Engineer: The target is a bacterial 8-oxo-dGTP diphosphatase, with this sequence: MKQLHSVAWLHKKNAEVLCVKSKGKDKFFIPGGKPEPGETLEQALTRELQEELSIELQQDTICHRFSITDKAFGLEDTELTMHCFSAGFSGDINTAAEIESLDWIGIADMAKCAPAAQQAIVKLLGSDH

The starting minibinder is: NDEREEELREFIRAMMRRISMFLEELKRFPEEGESEEEFMRILEEFMRSMQLFAEYFRLRFLS

Folding the sequences together gives this model.
Amino acid sequence: MKQLHSVAWLHKKNAEVLCVKSKGKDKFFIPGGKPEPGETLEQALTRELQEELSIELQQDTICHRFSITDKAFGLEDTELTMHCFSAGFSGDINTAAEIESLDWIGIADMAKCAPAAQQAIVKLLGSDH
Amino acid sequence: NDEREEELREFIRAMMRRISMFLEELKRFPEEGESEEEFMRILEEFMRSMQLFAEYFRLRFLS
């Protein structure tokens, strides 16, 4: 079983989580990606959000919330651990790079997401008081 | 309180909508000649959704 790690940015509004869909993919994901060699998780998160959504994360607000471990979507014999963070940001959210679309996804529509994203949505929204 | 009761109703509506989607997928299955593999995918995605609704319910209303 191969092990993959990724980072993800939890951005919630009105009981919905901001999700993205890449060109050529049929499922939404929570914005983020795989760290490059030599990056910390926070560095990877910052780089991915600038690339995907054209925003700048506020470094002193980046906070690890939880991690989701599940079978990697679309890969055989691979386990994914997705490290989920909250963070403040500046700039306007605008899709860039390989991102085709955005959606705000709550419990009612979480089937639109890859399995790890569905778990993250449940954990985030279920624990929100 | 009223906010919690409304939240529960919204949760039940969301779950009912997902169940309705599954039923519609099943209704189309015999007519479109779908494979056994596609049936299993539909069933597995539905089962995952139900497990997640249950987890959400436990986190939100029972904890």

Analyst: Every structure and binding outcome discussed here is a computational prediction, not a measurement.

Engineer: The first step is Glu55Met in the binder, where the glutamate rests against target Val122. What happens?

Analyst: It is predicted to be neutral, so the starting design remains the baseline, the best so far, on which each step builds. Methionine also meets target Val122, suggesting that this contact needs no charge.

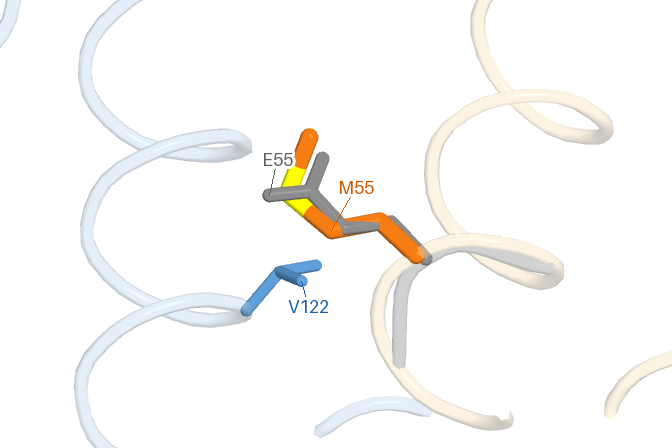
Glu55Met beside target Val122, with the old side chain gray, the new one orange and target residues blue. Here and below, any dashes link polar atoms that lie close in one sampled model; the text goes by what most predictions agree on, which may be fewer bonds.

Engineer: Binder Tyr56 lies against target Ile107, Leu125 and Gly126. What about Tyr56Ala?

Analyst: That is predicted to be severely damaging. No reliable bound arrangement emerges, plausibly because a methyl group cannot cover this nonpolar patch.

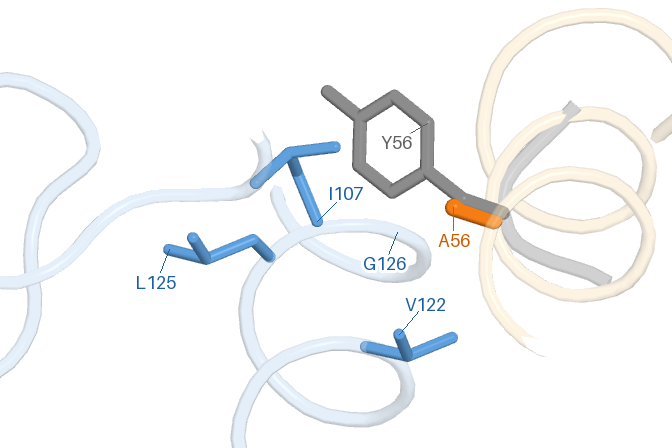
Tyr56Ala, overlaid on the earlier pose, with target Ile107, Leu125 and Gly126.

Engineer: And Leu59Ile, where the leucine touches target Gly126?

Analyst: The substitution is predicted to be deleterious. Isoleucine keeps that contact, but binder Leu52 loses target Met110. Branching nearer the backbone may alter how the binder's second helix sits.

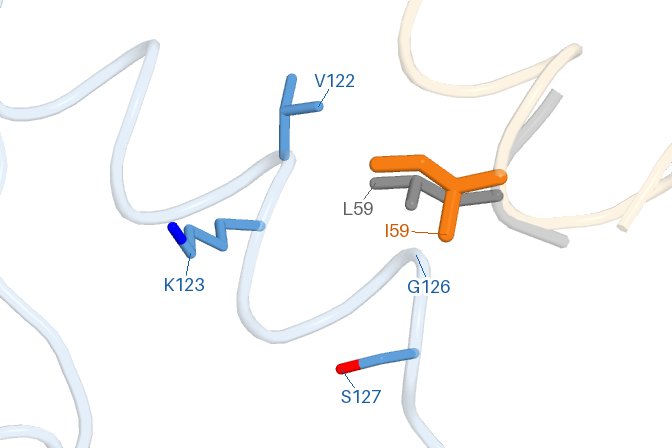
Leu59Ile near target Val122 and Gly126.

Engineer: How do Glu55Leu and Tyr56Trp fare together? The glutamate contacts target Val122, and the tyrosine target Ile107, Leu125 and Gly126.

Analyst: They are predicted to be strongly deleterious, and the binder's placement becomes uncertain. Tryptophan may be too bulky for the tyrosine's site, though the pairing leaves the cause open.

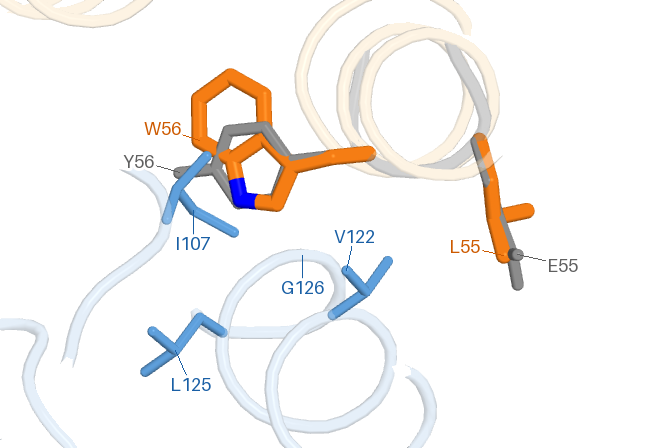
Tyr56Trp and Glu55Leu with target Ile107, Val122, Leu125 and Gly126.

Engineer: What if Tyr56Met alone replaces the ring lying on those three target residues?

Analyst: It is predicted to be very damaging. Methionine reaches all three plus target Val122, and binder Phe11 and Ala14 gain target Ile107, while binder Phe53 loses target Met110. A flexible chain probably cannot reproduce the fit of tyrosine's flat ring, even among the same neighbors.

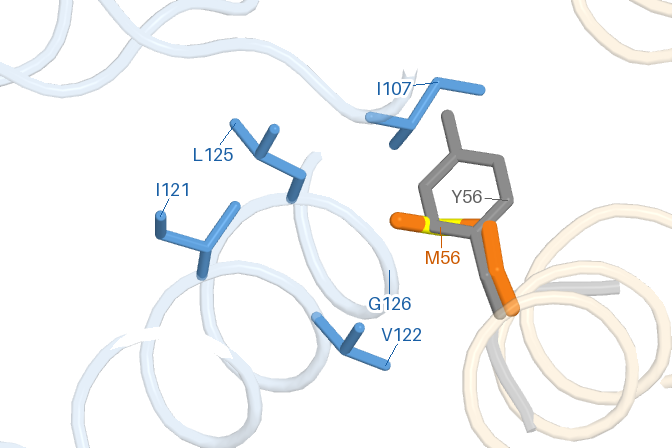
Tyr56Met among target Ile107, Val122, Leu125 and Gly126.

Engineer: Leu59Ser makes the residue against target Gly126 small and polar. What follows?

Analyst: This step is predicted to be damaging. Serine still touches that glycine and hydrogen-bonds to its backbone, and binder Ala14 gains target Ile107. The new bond, which competes with water, may not repay the loss of leucine's nonpolar bulk.

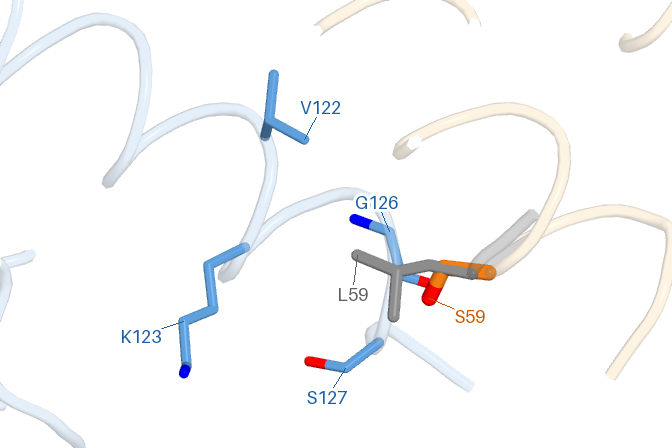
Leu59Ser beside target Val122 and Gly126.

Engineer: In the binder's first helix, Arg18 only grazes target Ala111. What does Arg18His do?

Analyst: It is predicted to be deleterious. Histidine brushes the same alanine, while binder Leu52 loses target Met110. The local contacts offer no clear explanation.

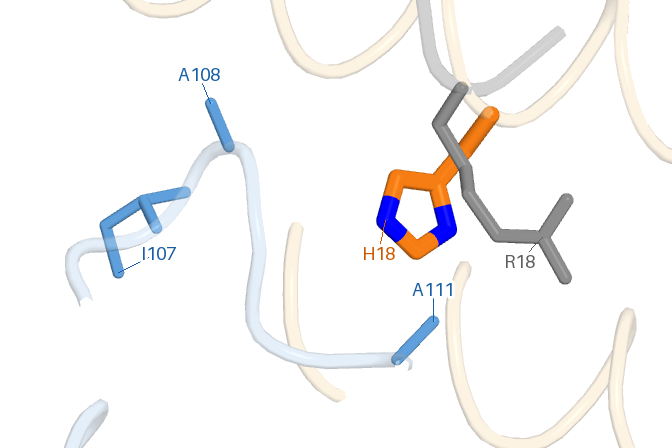
Arg18His near target Ile107, Ala108 and Ala111.

Engineer: Binder Arg60 leans on target Gly126 and hydrogen-bonds to the backbone of target Asp128. How about Arg60Thr?

Analyst: Threonine is predicted to be highly damaging. It only skims target Gly126 and His129, and the hydrogen bond disappears. It is probably too short to replace arginine at this end of the target helix.

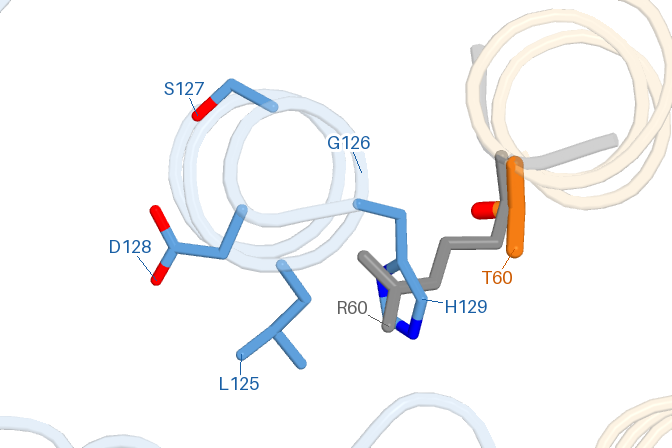
Arg60Thr with target Gly126, Asp128 and His129.

Engineer: What comes of Leu59His, replacing the leucine against target Gly126?

Analyst: That is predicted to be strongly deleterious. Histidine retains the contact, but binder Arg60 no longer rests on that glycine, and binder Leu52 loses target Met110. A rigid polar ring may unsettle the surrounding fit.

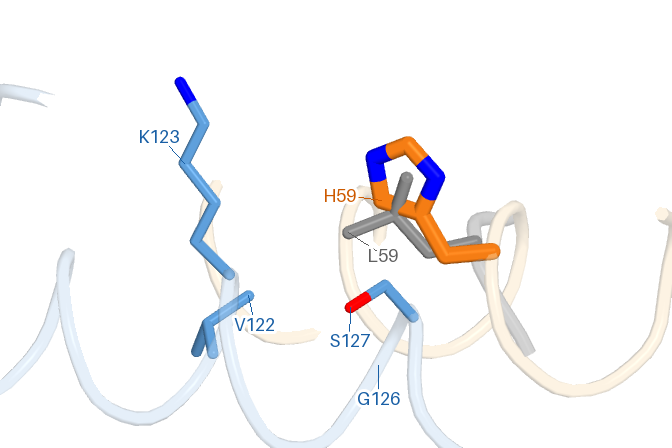
Leu59His near target Val122, Lys123 and Gly126.

Engineer: Binder Arg48, in the second helix, sits against target Pro115. What does Arg48Phe do?

Analyst: It is predicted to be beneficial, and this design becomes the baseline. Phenylalanine keeps target Pro115 and adds target Gln118 and Gln119. Its ring likely offers a broad, firm surface to the proline and the glutamines' carbon chains.

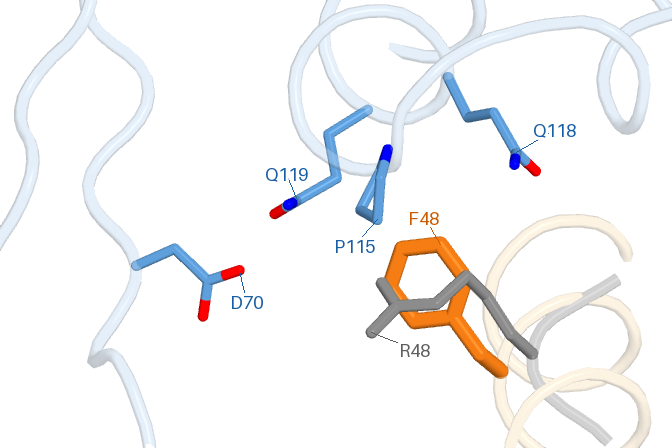
Arg48Phe with target Pro115, Gln118 and Gln119.

Engineer: Consider Phe48Thr with Glu55Ile, replacing that ring on target Pro115, Gln118 and Gln119 and the glutamate on target Val122.

Analyst: The pair is predicted to be severely damaging. Threonine finds no lasting contact, while isoleucine keeps target Val122. Losing the ring is a likely cause, but both newcomers are also beta-branched, which can strain a helix.

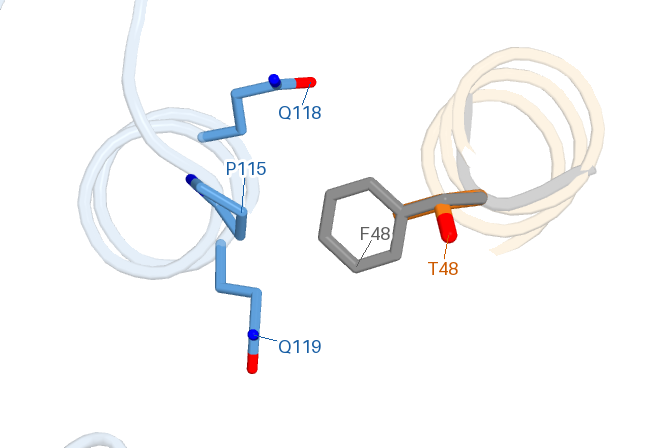
Phe48Thr beside target Pro115, Gln118 and Gln119.

Engineer: And Tyr56Val with Leu59Gln? The tyrosine covers target Ile107, Leu125 and Gly126, and the leucine now meets target Val122 and Gly126.

Analyst: Together they are predicted to be highly deleterious. The complex has no dependable arrangement, perhaps because both remove nonpolar surface, though their effects cannot be separated.

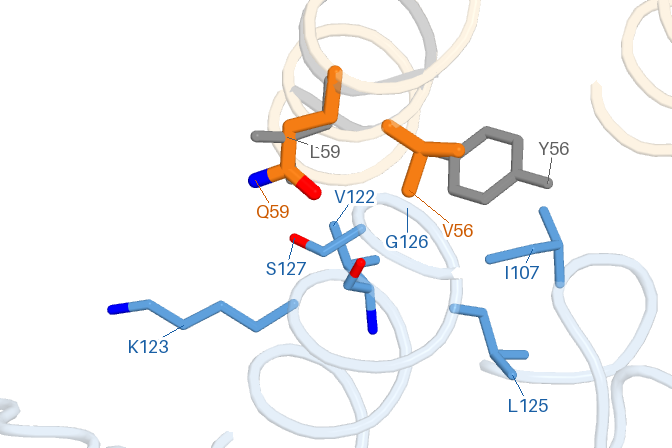
Tyr56Val and Leu59Gln, overlaid on the earlier pose, with target Ile107, Val122, Leu125 and Gly126.

Engineer: Binder Phe11 has no consistent contact with the target. What about Phe11Tyr?

Analyst: It is predicted to be tolerated, without a clear gain, so the baseline keeps phenylalanine. Tyrosine makes no stable contact either, so its hydroxyl presumably has little to act on.

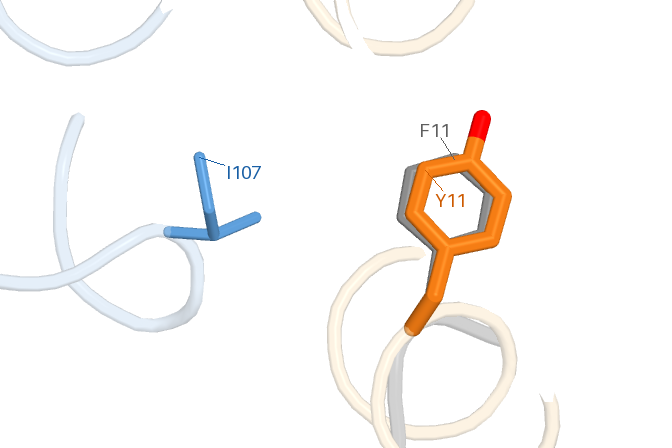
Phe11Tyr with target Ile107.

Engineer: Suppose Phe48Thr comes with Arg60Leu. The phenylalanine covers target Pro115, Gln118 and Gln119, and the arginine engages target Gly126 and Asp128.

Analyst: This combination is predicted to be very damaging, and the binder cannot be placed reliably. It may weaken both ends of the second helix's contact strip at once.

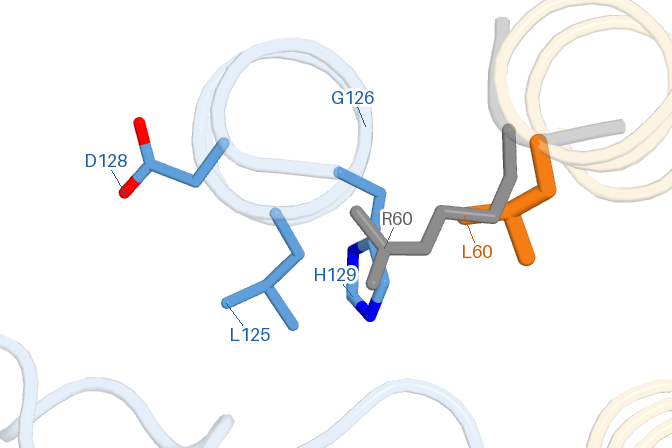
Arg60Leu near target Gly126, Asp128 and His129.

Engineer: How does Arg60Ser alone fare, replacing the arginine at target Gly126 and the Asp128 backbone?

Analyst: Serine is predicted to be deleterious. It trades those contacts for target His129, and binder Phe53 loses target Met110. Like threonine, it may lack the reach and positive charge this site seems to suit.

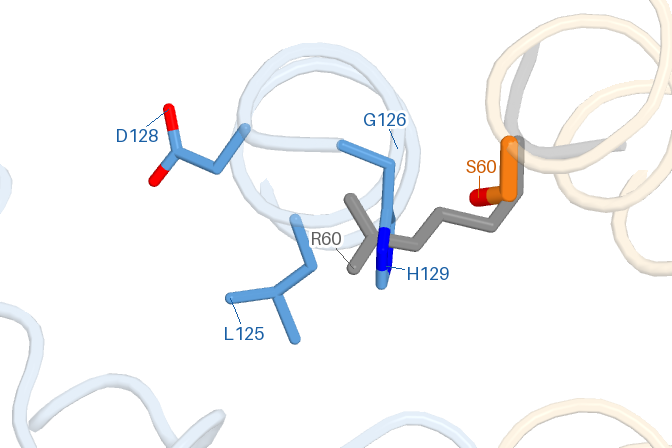
Arg60Ser beside target Gly126, Asp128 and His129.

Engineer: What about Arg17Lys with Arg60Lys? In the baseline, binder Arg17 just brushes target Ala108 and Asp109, while binder Arg60 engages target Gly126 and Asp128.

Analyst: The pair is predicted to be advantageous, and both enter the baseline. Binder Lys17 forms a salt bridge with target Asp109, as arginine does in the starting design. Binder Lys60 keeps the hydrogen bond to the target Asp128 backbone, and its own backbone bonds to that of target Gly126. Target Ile107 gains binder Ala14 and loses binder Phe53. Lysine may fit these sites better while preserving the charge, but neither substitution can take the credit alone.

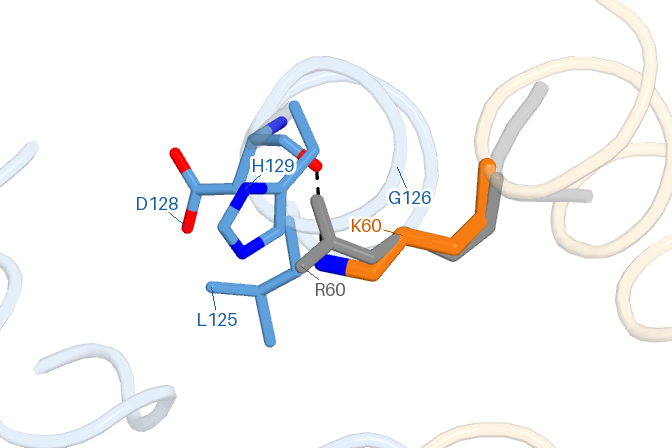
Arg60Lys with target Gly126, Asp128 and His129.

Engineer: Met15Val and Lys27Arg replace first-helix residues with no persistent target contact. What is the result?

Analyst: They are predicted to be neutral and are not carried forward. Binder Ser63 gains a hydrogen bond to target His129, but neither new residue settles against the target, which probably explains why little changes.

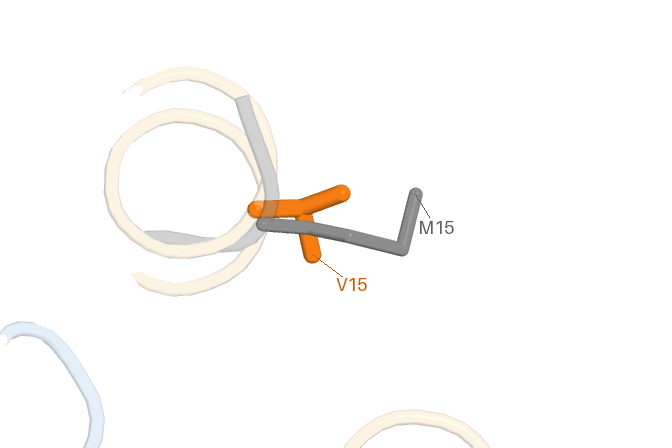
Met15Val, with no target residue close enough to be drawn.

Engineer: Binder Leu52 nestles against target Gln118, Gln119 and Val122. What does Leu52His do?

Analyst: It is predicted to be strongly damaging. Histidine keeps those neighbors and hydrogen-bonds to target Gln118, and binder Arg18 settles on target Ala111, but binder Phe48 loses target Gln119. Burying a polar ring mid-interface may cost more than the hydrogen bond returns.

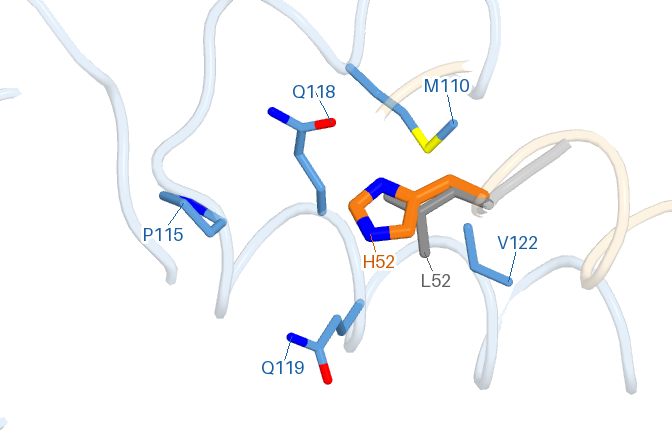
Leu52His among target Gln118, Gln119 and Val122.

Engineer: And Phe53Ile with Lys60Ile? The phenylalanine touches target Met110, and the lysine hydrogen-bonds to the target backbone at Gly126 and Asp128.

Analyst: This step is predicted to be severely deleterious. Binder Ile53 switches to target Ile107, and binder Ile60 rests on target His129 without either hydrogen bond. Binder Arg18 gains target Ala111 and binder Ser49 bonds to target Gln118, while binder Ala14 and Leu59 lose target Ile107 and Val122, respectively. The lost backbone bonds are a plausible cause, though either substitution could contribute.

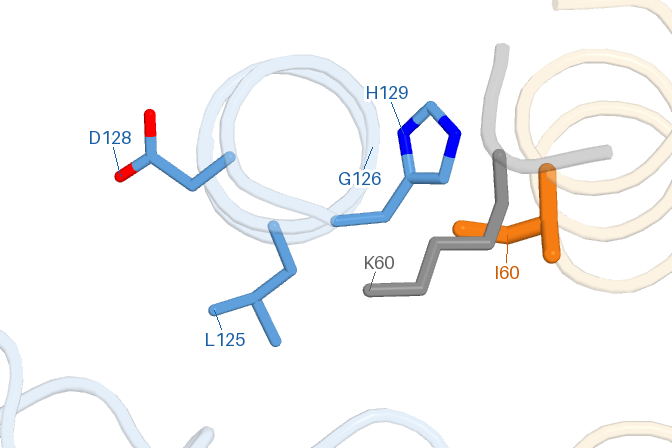
Lys60Ile near target Gly126, Asp128 and His129.

Engineer: Which design is best overall?

Analyst: The one carrying Arg17Lys, Arg48Phe and Arg60Lys, a set predicted to be strongly advantageous over the start, with a confidently modelled interface. Its sequence is: NDEREEELREFIRAMMKRISMFLEELKRFPEEGESEEEFMRILEEFMFSMQLFAEYFRLKFLS

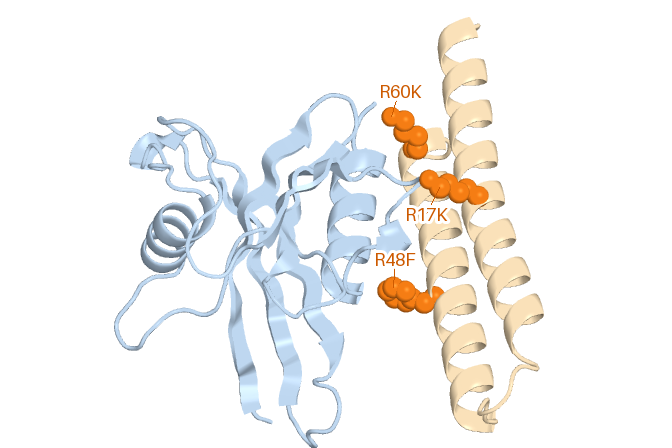
The final complex, with the target pale blue, the binder pale orange and the side chains that differ from the start as orange spheres.

Engineer: What does this target want from a binder?

Analyst: The predictions favor a largely nonpolar face on the binder's second helix. That means an aromatic ring at position 48 against target Pro115, Gln118 and Gln119, and leucine at 52 against those glutamines and target Val122. It also means tyrosine at 56 over target Ile107, Leu125 and Gly126, and leucine at 59 against target Val122 and Gly126. Binder Phe53 adds contact with target Met110, though its contribution is not isolated, and binder position 55 accepts glutamate or methionine.

Around that face, they favor long, positively charged binder residues at 17, facing target Asp109, and at 60, by the target backbone at Gly126 and Asp128, with lysine at both doing best. Binder Ala14 supports the interface at target Ile107 and Ala108, as does binder Met21 at target Ala111.

They disfavor replacing binder Tyr56, putting histidine at 52, using polar or beta-branched residues at 59, and placing short or nonpolar ones at 60. An added hydrogen bond does not appear to make up for losing a well-fitted leucine.